Q: What are the two sequences?

A: The target is a wall-associated kinase 3-like protein from Zymobacter palmae, possibly one domain of it: MQDIHRFEATSVSCFSENGVDIIGLSDDDQEPEHFVVLMQMREDGIPGEQSIEMQTEATGRPVTEGFTAVRLARHHMEVALTEKWQELLGYGTIEVTLPERHEHQLLAQYLHLCLDNTAIELTIDN

The starting design is a 94-residue minibinder: SEEVEKELLEELRELVEEARELLEEEEVDEEDAKKWKKKYEEFLKDAKENLDKKPKLARAIARINAIARVIGNMDPLALLRLVATNYKEFVKEN

Folding the sequences together gives this model.
Amino acid sequence: MQDIHRFEATSVSCFSENGVDIIGLSDDDQEPEHFVVLMQMREDGIPGEQSIEMQTEATGRPVTEGFTAVRLARHHMEVALTEKWQELLGYGTIEVTLPERHEHQLLAQYLHLCLDNTAIELTIDN
Amino acid sequence: SEEVEKELLEELRELVEEARELLEEEEVDEEDAKKWKKKYEEFLKDAKENLDKKPKLARAIARINAIARVIGNMDPLALLRLVATNYKEFVKEN
């Protein structure tokens, strides 16, 4: 019953910098109109605390409590938004079509790296 | 070391304030955005030499660099908007 925001990614990026793990999907590697960045910031100084952030073209800034679930399928990735962001944006799911060639195993590994041991539900299809 | 850290945080605060002031203009002058970008790039160069001692600053920089990398273009105005938006919470705390 949810509206879906769909776009086709031509760029899939997974990388780490200074203890932050990043997944980026965008429809252009120069001037994207649509994108999703998911980040595990790993707050230090507080044992076990983790900070999951999301930024899209629609949020305008990184947000916490942006999404509740991610599903990775062979040809697309779905991000289920929180009720707050569904109300603000007018859709409850971002569905990103993955390019025919991408590092699928690396993307799956980074989803585990970012989301394992968090409250966010991760489902990876075969 | 602690004095260098304080100087870096003040420099970042000044860069964020300048970016916000430029965005208050009806139209941001391209030359002003280029000059601002040059200052920001010099800050990043200086900050990299000290990041191992400032994990919160290093993570804030990593966030901005990650988003800029995903959107692909380090156009001066786009970068200026990104910095003005993404450092907001960090500047308030410091």

Nothing here is measured: the structures and the effects on binding all come from computational prediction.

Q: Where does the binder sit?

A: Its third helix lies across the target's strands and neighboring loops. Binder A62, A66, I67, V70 and I71 meet a largely nonpolar surface that includes target F15, V20, I22, F35, V37 and M39. Binder R59 and R63 form salt bridges with target D44 and E53, respectively, and binder N65 hydrogen-bonds to target E17.

Q: How does the binder mutation I71→Y change affinity for the target?

A: It probably lowers it. At the end of helix 3, I71 rests against target P32 and F35. With tyrosine, the prediction cannot place the binder reliably, so the new contacts are unknown. The ring may be too bulky for that corner. The starting design remains the current lead.

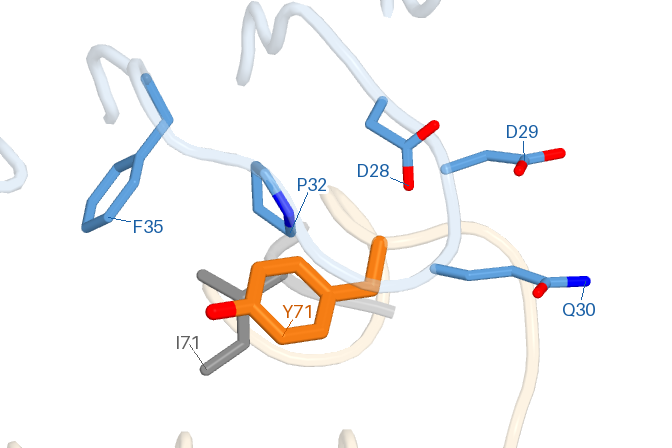
I71→Y near target Q30, P32 and F35, with the old side chain gray, the new one orange and target residues blue. Only one of the repeated predictions is pictured each time, with dashes for its possible hydrogen bonds; the description keeps to bonds found in a majority of the models.

Q: Does N65→Y leave the target bound more firmly than the current lead does?

A: No, less firmly, according to the prediction. The short amide of N65, on helix 3, hydrogen-bonds to target E17, and the tyrosine version has no dependable binding position. Tyrosine can donate a hydrogen bond too, but its much longer reach may overshoot that carboxylate. N65 stays.

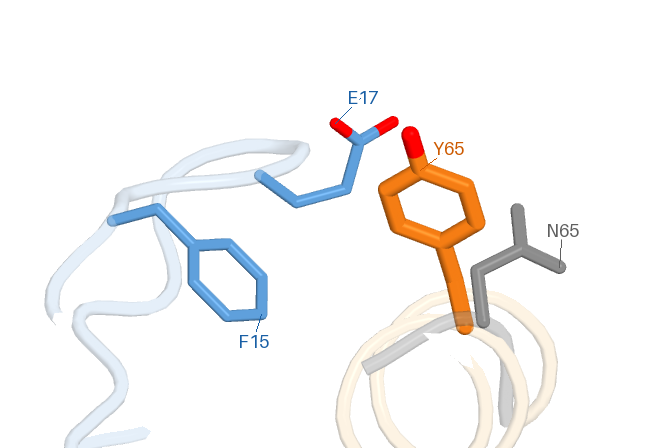
N65→Y beside target F15 and E17.

Q: After A66→F, how well does the binder bind?

A: Probably far less well than before. A66 sits mid-helix against target F15 and I22, and phenylalanine leaves the placement uncertain. A nonpolar surface might seem to invite a ring, but where a methyl group already reaches the target, more bulk would likely push the helix away.

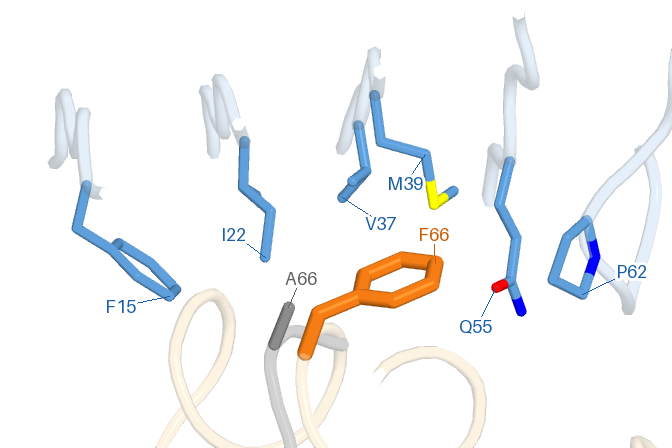
A66→F with target F15, I22, V37 and M39.

Q: The next step combines A62→L and V70→Y. What does that do to affinity?

A: It is predicted to lower it sharply. On helix 3, A62 touches target E17 and V20, while V70 lies over target G24 and V37. With both enlarged, no trustworthy complex emerges. Crowding is plausible, but this step cannot say which mutation is responsible, and neither is kept.

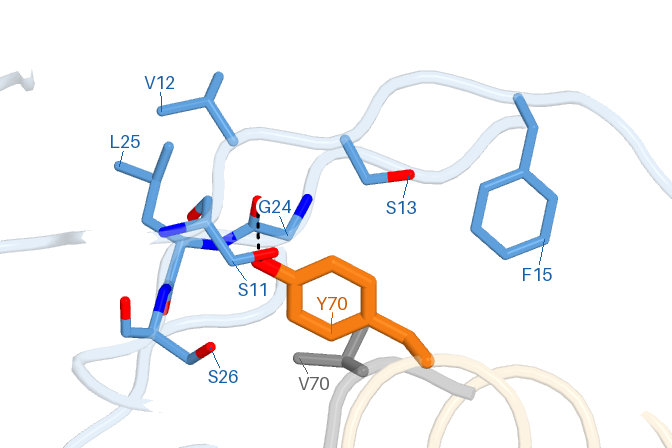
V70→Y with target S13, F15, G24 and S26.

Q: Is the target held more firmly with R59→K and I71→S together?

A: Yes, more firmly in the prediction, and this becomes the current lead. Like the arginine, K59 lies against target V20 and M41, but it trades the salt bridge with target D44 for hydrogen bonds to the backbone of target M41 and R42. S71 keeps contact with target F35 and lets go of P32.

Elsewhere, the backbone of binder A58 gains a hydrogen bond to target N18, binder I67 reaches target P62, and binder V70 reaches target F35, while binder P55 leaves target D44. This suggests a slight reseating of the helix, though neither mutation can be credited alone.

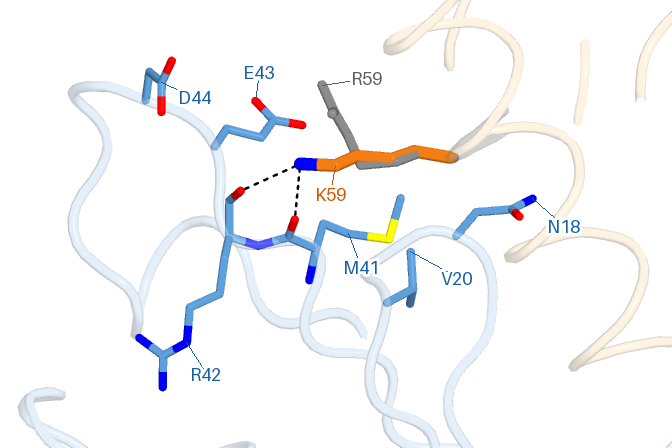
R59→K among target V20, M41, R42 and D44.

Q: How well does it bind after R63→N?

A: Probably much less well. From helix 3, R63 runs alongside target M39, M41 and P62 and forms a salt bridge with target E53. With asparagine, the binder finds no convincing position. A short, neutral side chain presumably supplies neither the long nonpolar stem nor the charged tip.

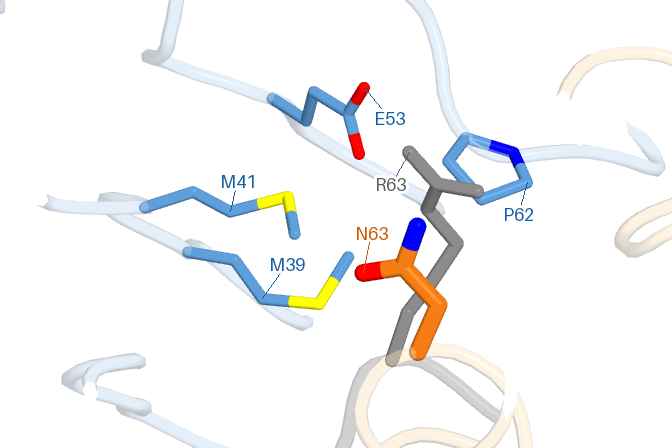
R63→N with target M39, M41, E53 and P62.

Q: How do A58→N and R63→A together affect affinity?

A: They probably reduce it greatly. Binder A58 touches target N18 and hydrogen-bonds to it through the backbone, and R63 provides the bridge to target E53. The double mutant cannot be placed with confidence. Losing the arginine could be enough, given the previous step, but the effect of A58→N is not separable. The current lead stands.

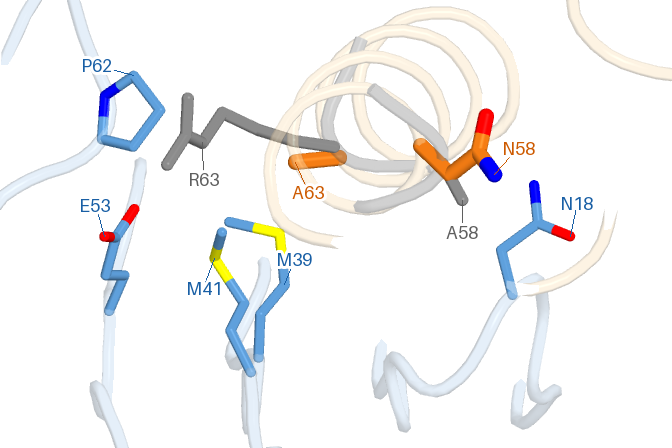
R63→A and A58→N with target N18, M39, M41 and E53.

Q: Does N73→K give a firmer hold than the current lead?

A: Yes, the predicted hold is firmer, so K73 is carried forward. Position 73 is in the loop after helix 3, and neither asparagine nor lysine makes lasting contact with the target. Added positive charge might suit this acidic protein, but the contacts do not explain the gain.

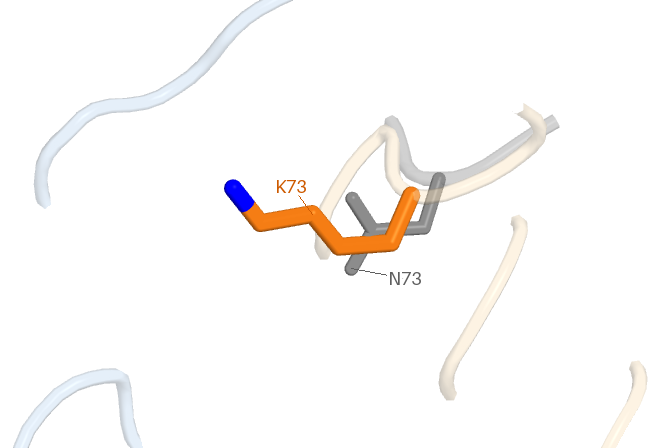
N73→K, with no target residue close enough to be drawn.

Q: What is binding like after K59→S?

A: Probably far weaker than before. Lysine lies along target V20 and M41 and reaches the backbone of target M41 and R42. Serine loses all that and hydrogen-bonds to the backbone of target N18 instead, while the bond from binder N65 to target E17 disappears. Serine seems too short to stand in for lysine, which stays.

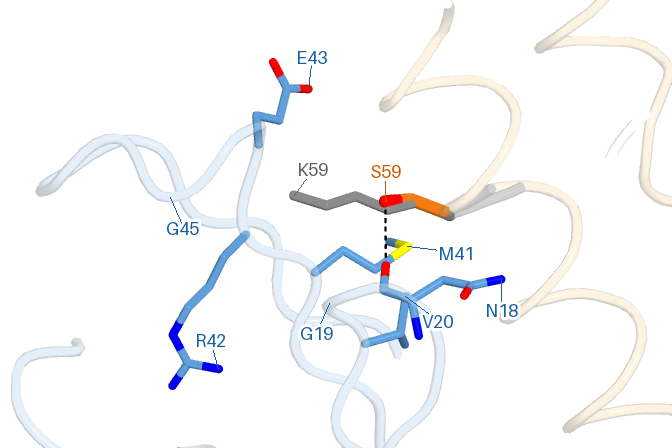
K59→S with target N18, V20, M41 and R42.

Q: What does A62→K do to affinity?

A: A large drop is predicted. In the current lead, binder A62 nestles against target E17, N18 and V20. Lysine might look like a partner for that glutamate, yet it yields no reliable binding arrangement. There may simply be no room for a long side chain.

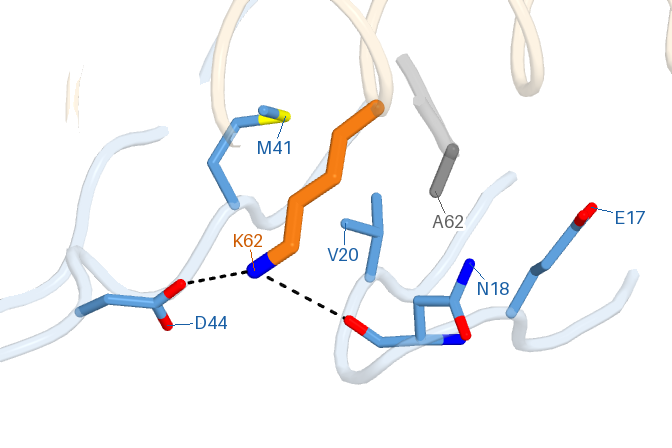
A62→K with target E17, N18 and V20.

Q: And with A62→I, is the target bound more firmly?

A: No, much less firmly in the prediction. Isoleucine keeps contact with target V20 but loses E17 and N18. Binder A58 also parts from target N18, and binder K59 leaves target V20, although it gains a salt bridge with target E43. The branched side chain appears to wedge this part of the helix away, so alanine stays.

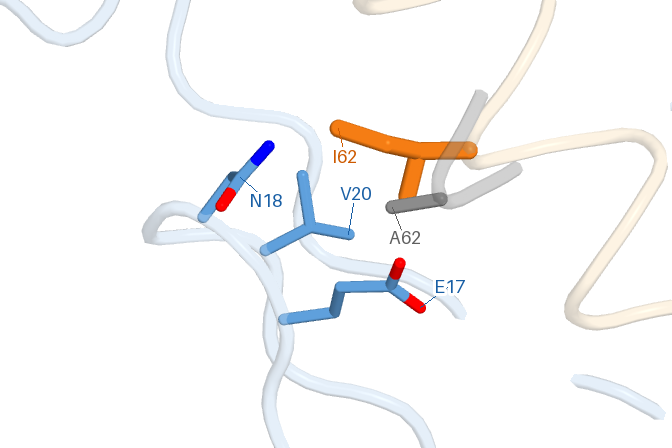
A62→I with target E17, N18 and V20.

Q: How well does the binder do after V70→G?

A: It probably binds far less well. V70 covers target G24, F35 and V37, and glycine leaves the binder without a well-defined position. Since target G24 has no side chain, valine may fill a shallow hollow there. Glycine would leave it empty and could also loosen the helix.

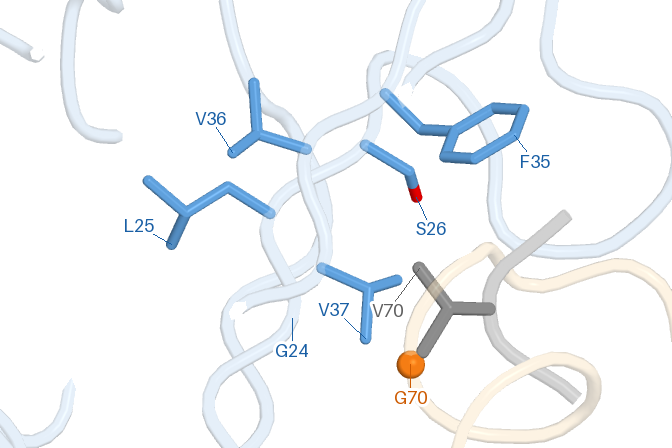
V70→G over target G24, F35 and V37.

Q: How does I67→A change affinity?

A: It probably lowers it a great deal. I67, on helix 3, contacts target M39, Q55 and P62, whereas alanine only grazes Q55. Other contacts go too: binder K59 with target V20, binder R63 with target M39, and binder A66 with target F15. Isoleucine's bulk seems to help seat the whole helix, and it is retained.

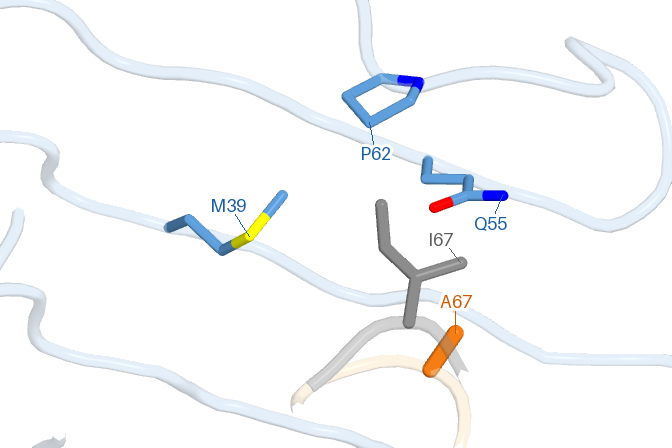
I67→A with target M39, Q55 and P62.

Q: Does K59→L tighten the grip relative to the current lead?

A: No, the predicted grip is far looser, with no dependable placement. Leucine could in principle lie against target V20 and M41, but it cannot replace lysine's hydrogen bonds to the target backbone. Taken with serine, this suggests that the position needs both length and a polar, probably positive, tip.

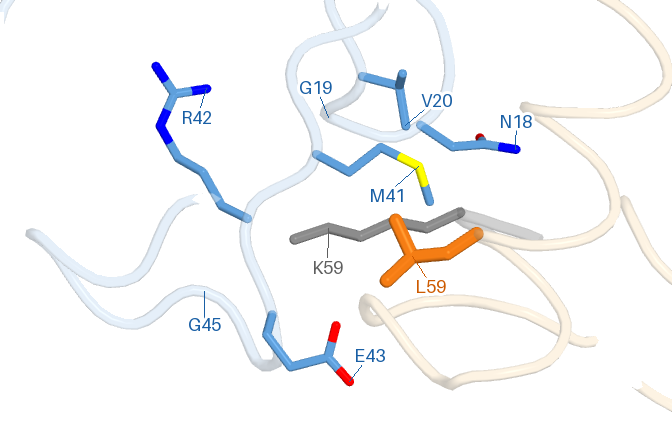
K59→L with target V20, M41, R42 and E43.

Q: After G72→L, how well does it bind?

A: Probably much less well. In the loop just past helix 3, glycine and leucine alike only brush target Q30 and P32. Binder K73 gains contact with target D29, but binder V70 loses target F35. These changes hardly explain so large a drop; perhaps the turn needs backbone angles that glycine adopts most easily. G72 stays.

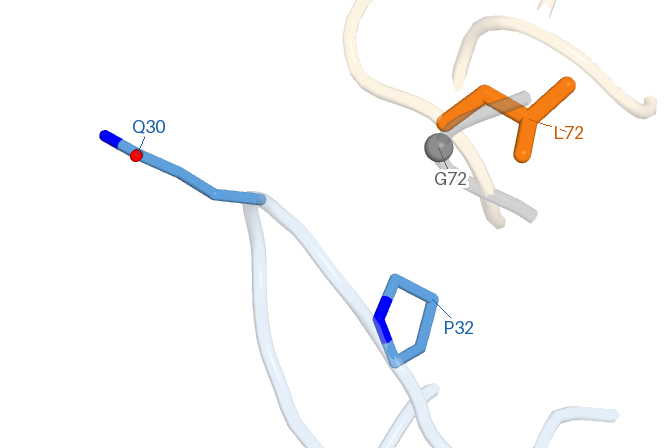
G72→L near target Q30 and P32.

Q: What effect does A62→P have on affinity?

A: It is expected to lower it steeply. The proline still touches target E17 and V20 but not N18, and binder N65 loses its hydrogen bond to target E17. Proline lacks the backbone hydrogen that a helix uses, so it may distort this stretch. Every replacement tried so far for binder A62 is also larger than alanine, consistent with a tight fit.

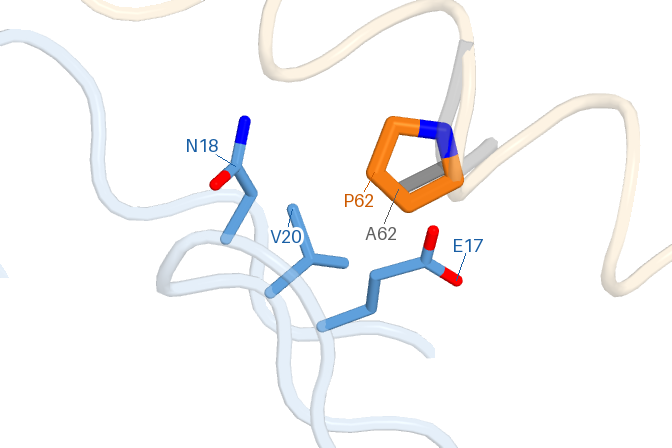
Binder A62→P with target E17, N18 and V20.

Q: Does L8→Y leave the target more firmly bound?

A: Yes, the prediction is for firmer binding, and this becomes the current lead. Position 8, in helix 1, has no steady contact with the target before or after. Even so, binder N65 settles more closely against target E17, binder I67 reaches target V37, and binder E89 meets target R61. Binder K59 loses target V20 and its bond to the R42 backbone, and binder R63 loses target P62. Tyrosine may alter how the binder's helices sit together, but the contacts give no direct explanation.

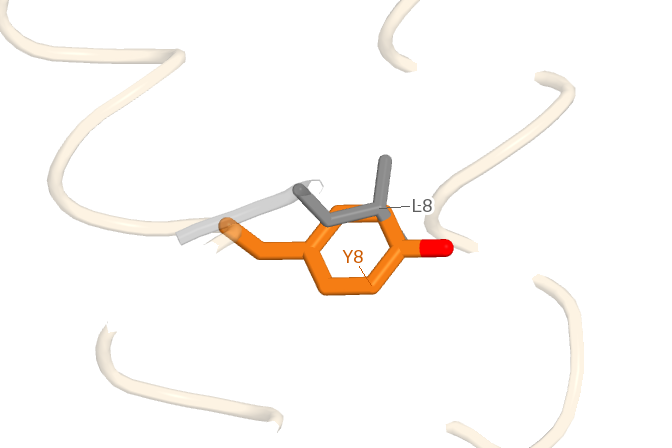
L8→Y, with no target residue near enough to be shown.

Q: How well does it bind after K92→E?

A: Probably less well than before. K92, in the binder's tail, hydrogen-bonds to the backbone of target P62, while glutamate makes no lasting contact. Binder F90 loses target P62 as well. Along helix 3, some contacts return, such as binder K59 with target V20, and others go, such as binder I67 with target V37. Glutamate cannot donate to a backbone carbonyl, and the acidic target may repel it. K92 stays.

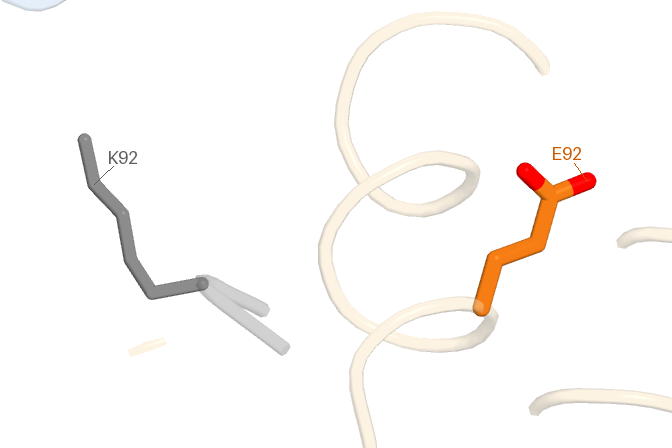
K92→E, with the old binder laid onto the new pose and no target residue close enough to be drawn.

Q: How does F90→Y change affinity?

A: It probably lowers it. F90, on helix 4, rests on target P62, and tyrosine exchanges that contact for a hydrogen bond to target E53. Binder K59 and R63 recover some earlier contacts, but binder I67 loses target V37, binder E89 loses target R61, and binder N65 sits less closely against target E17. The new bond may not repay the lost nonpolar contact and the cost of taking a hydroxyl out of water. F90 stays.

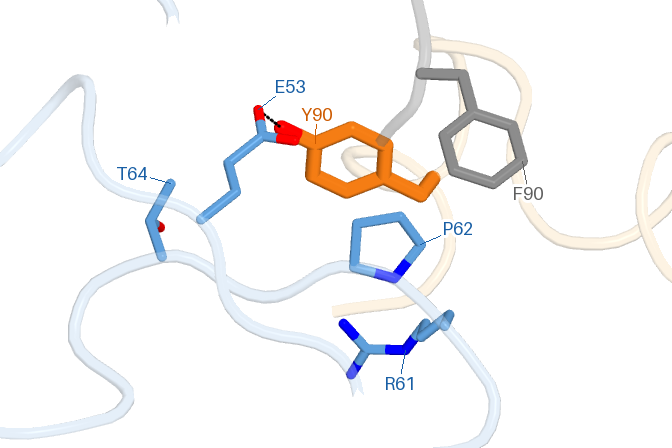
F90→Y with target E53, R61 and P62, the old binder laid onto the new pose.

Q: Which design comes out best?

A: The one carrying L8→Y, R59→K, I71→S and N73→K. It has a confidently modelled interface and is predicted to bind far better than the starting design: SEEVEKEYLEELRELVEEARELLEEEEVDEEDAKKWKKKYEEFLKDAKENLDKKPKLAKAIARINAIARVSGKMDPLALLRLVATNYKEFVKEN

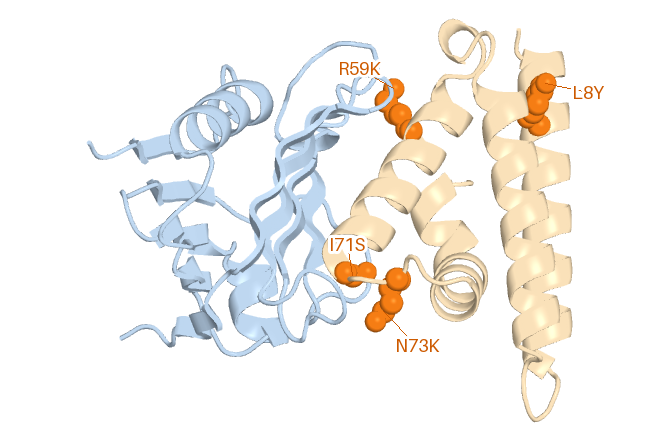
The whole final complex, with the target pale blue, the binder pale orange and side chains that differ from the start as orange spheres.

Q: What does this target want from a binder?

A: The predictions favor a helix lying close against its strands, with side chains matched in size to the surface. That means alanine at binder 62, against target E17 and V20, and at 66, against target I22. It means branched nonpolar residues at 67 and 70, which between them cover target G24, F35, V37 and Q55.

Around that core, they favor long, positive side chains: lysine at binder 59, by target M41 and E43, and arginine at 63, bridging to target E43 and E53. Asparagine at binder 65 suits target E17, and binder F90 and K92 engage target P62. Serine at 71 is favored in company with K59, while Y8 and K73 seem to help indirectly.

The changes to avoid, by these predictions, are bulk at binder 62 or 66, tyrosine at 65 or 71, proline at 62, trimming 67 or 70, and short or neutral replacements at 59 or 63. Leucine at 72, tyrosine at 90 and glutamate at 92 are disfavored too, even though the tyrosine at 90 makes a new hydrogen bond.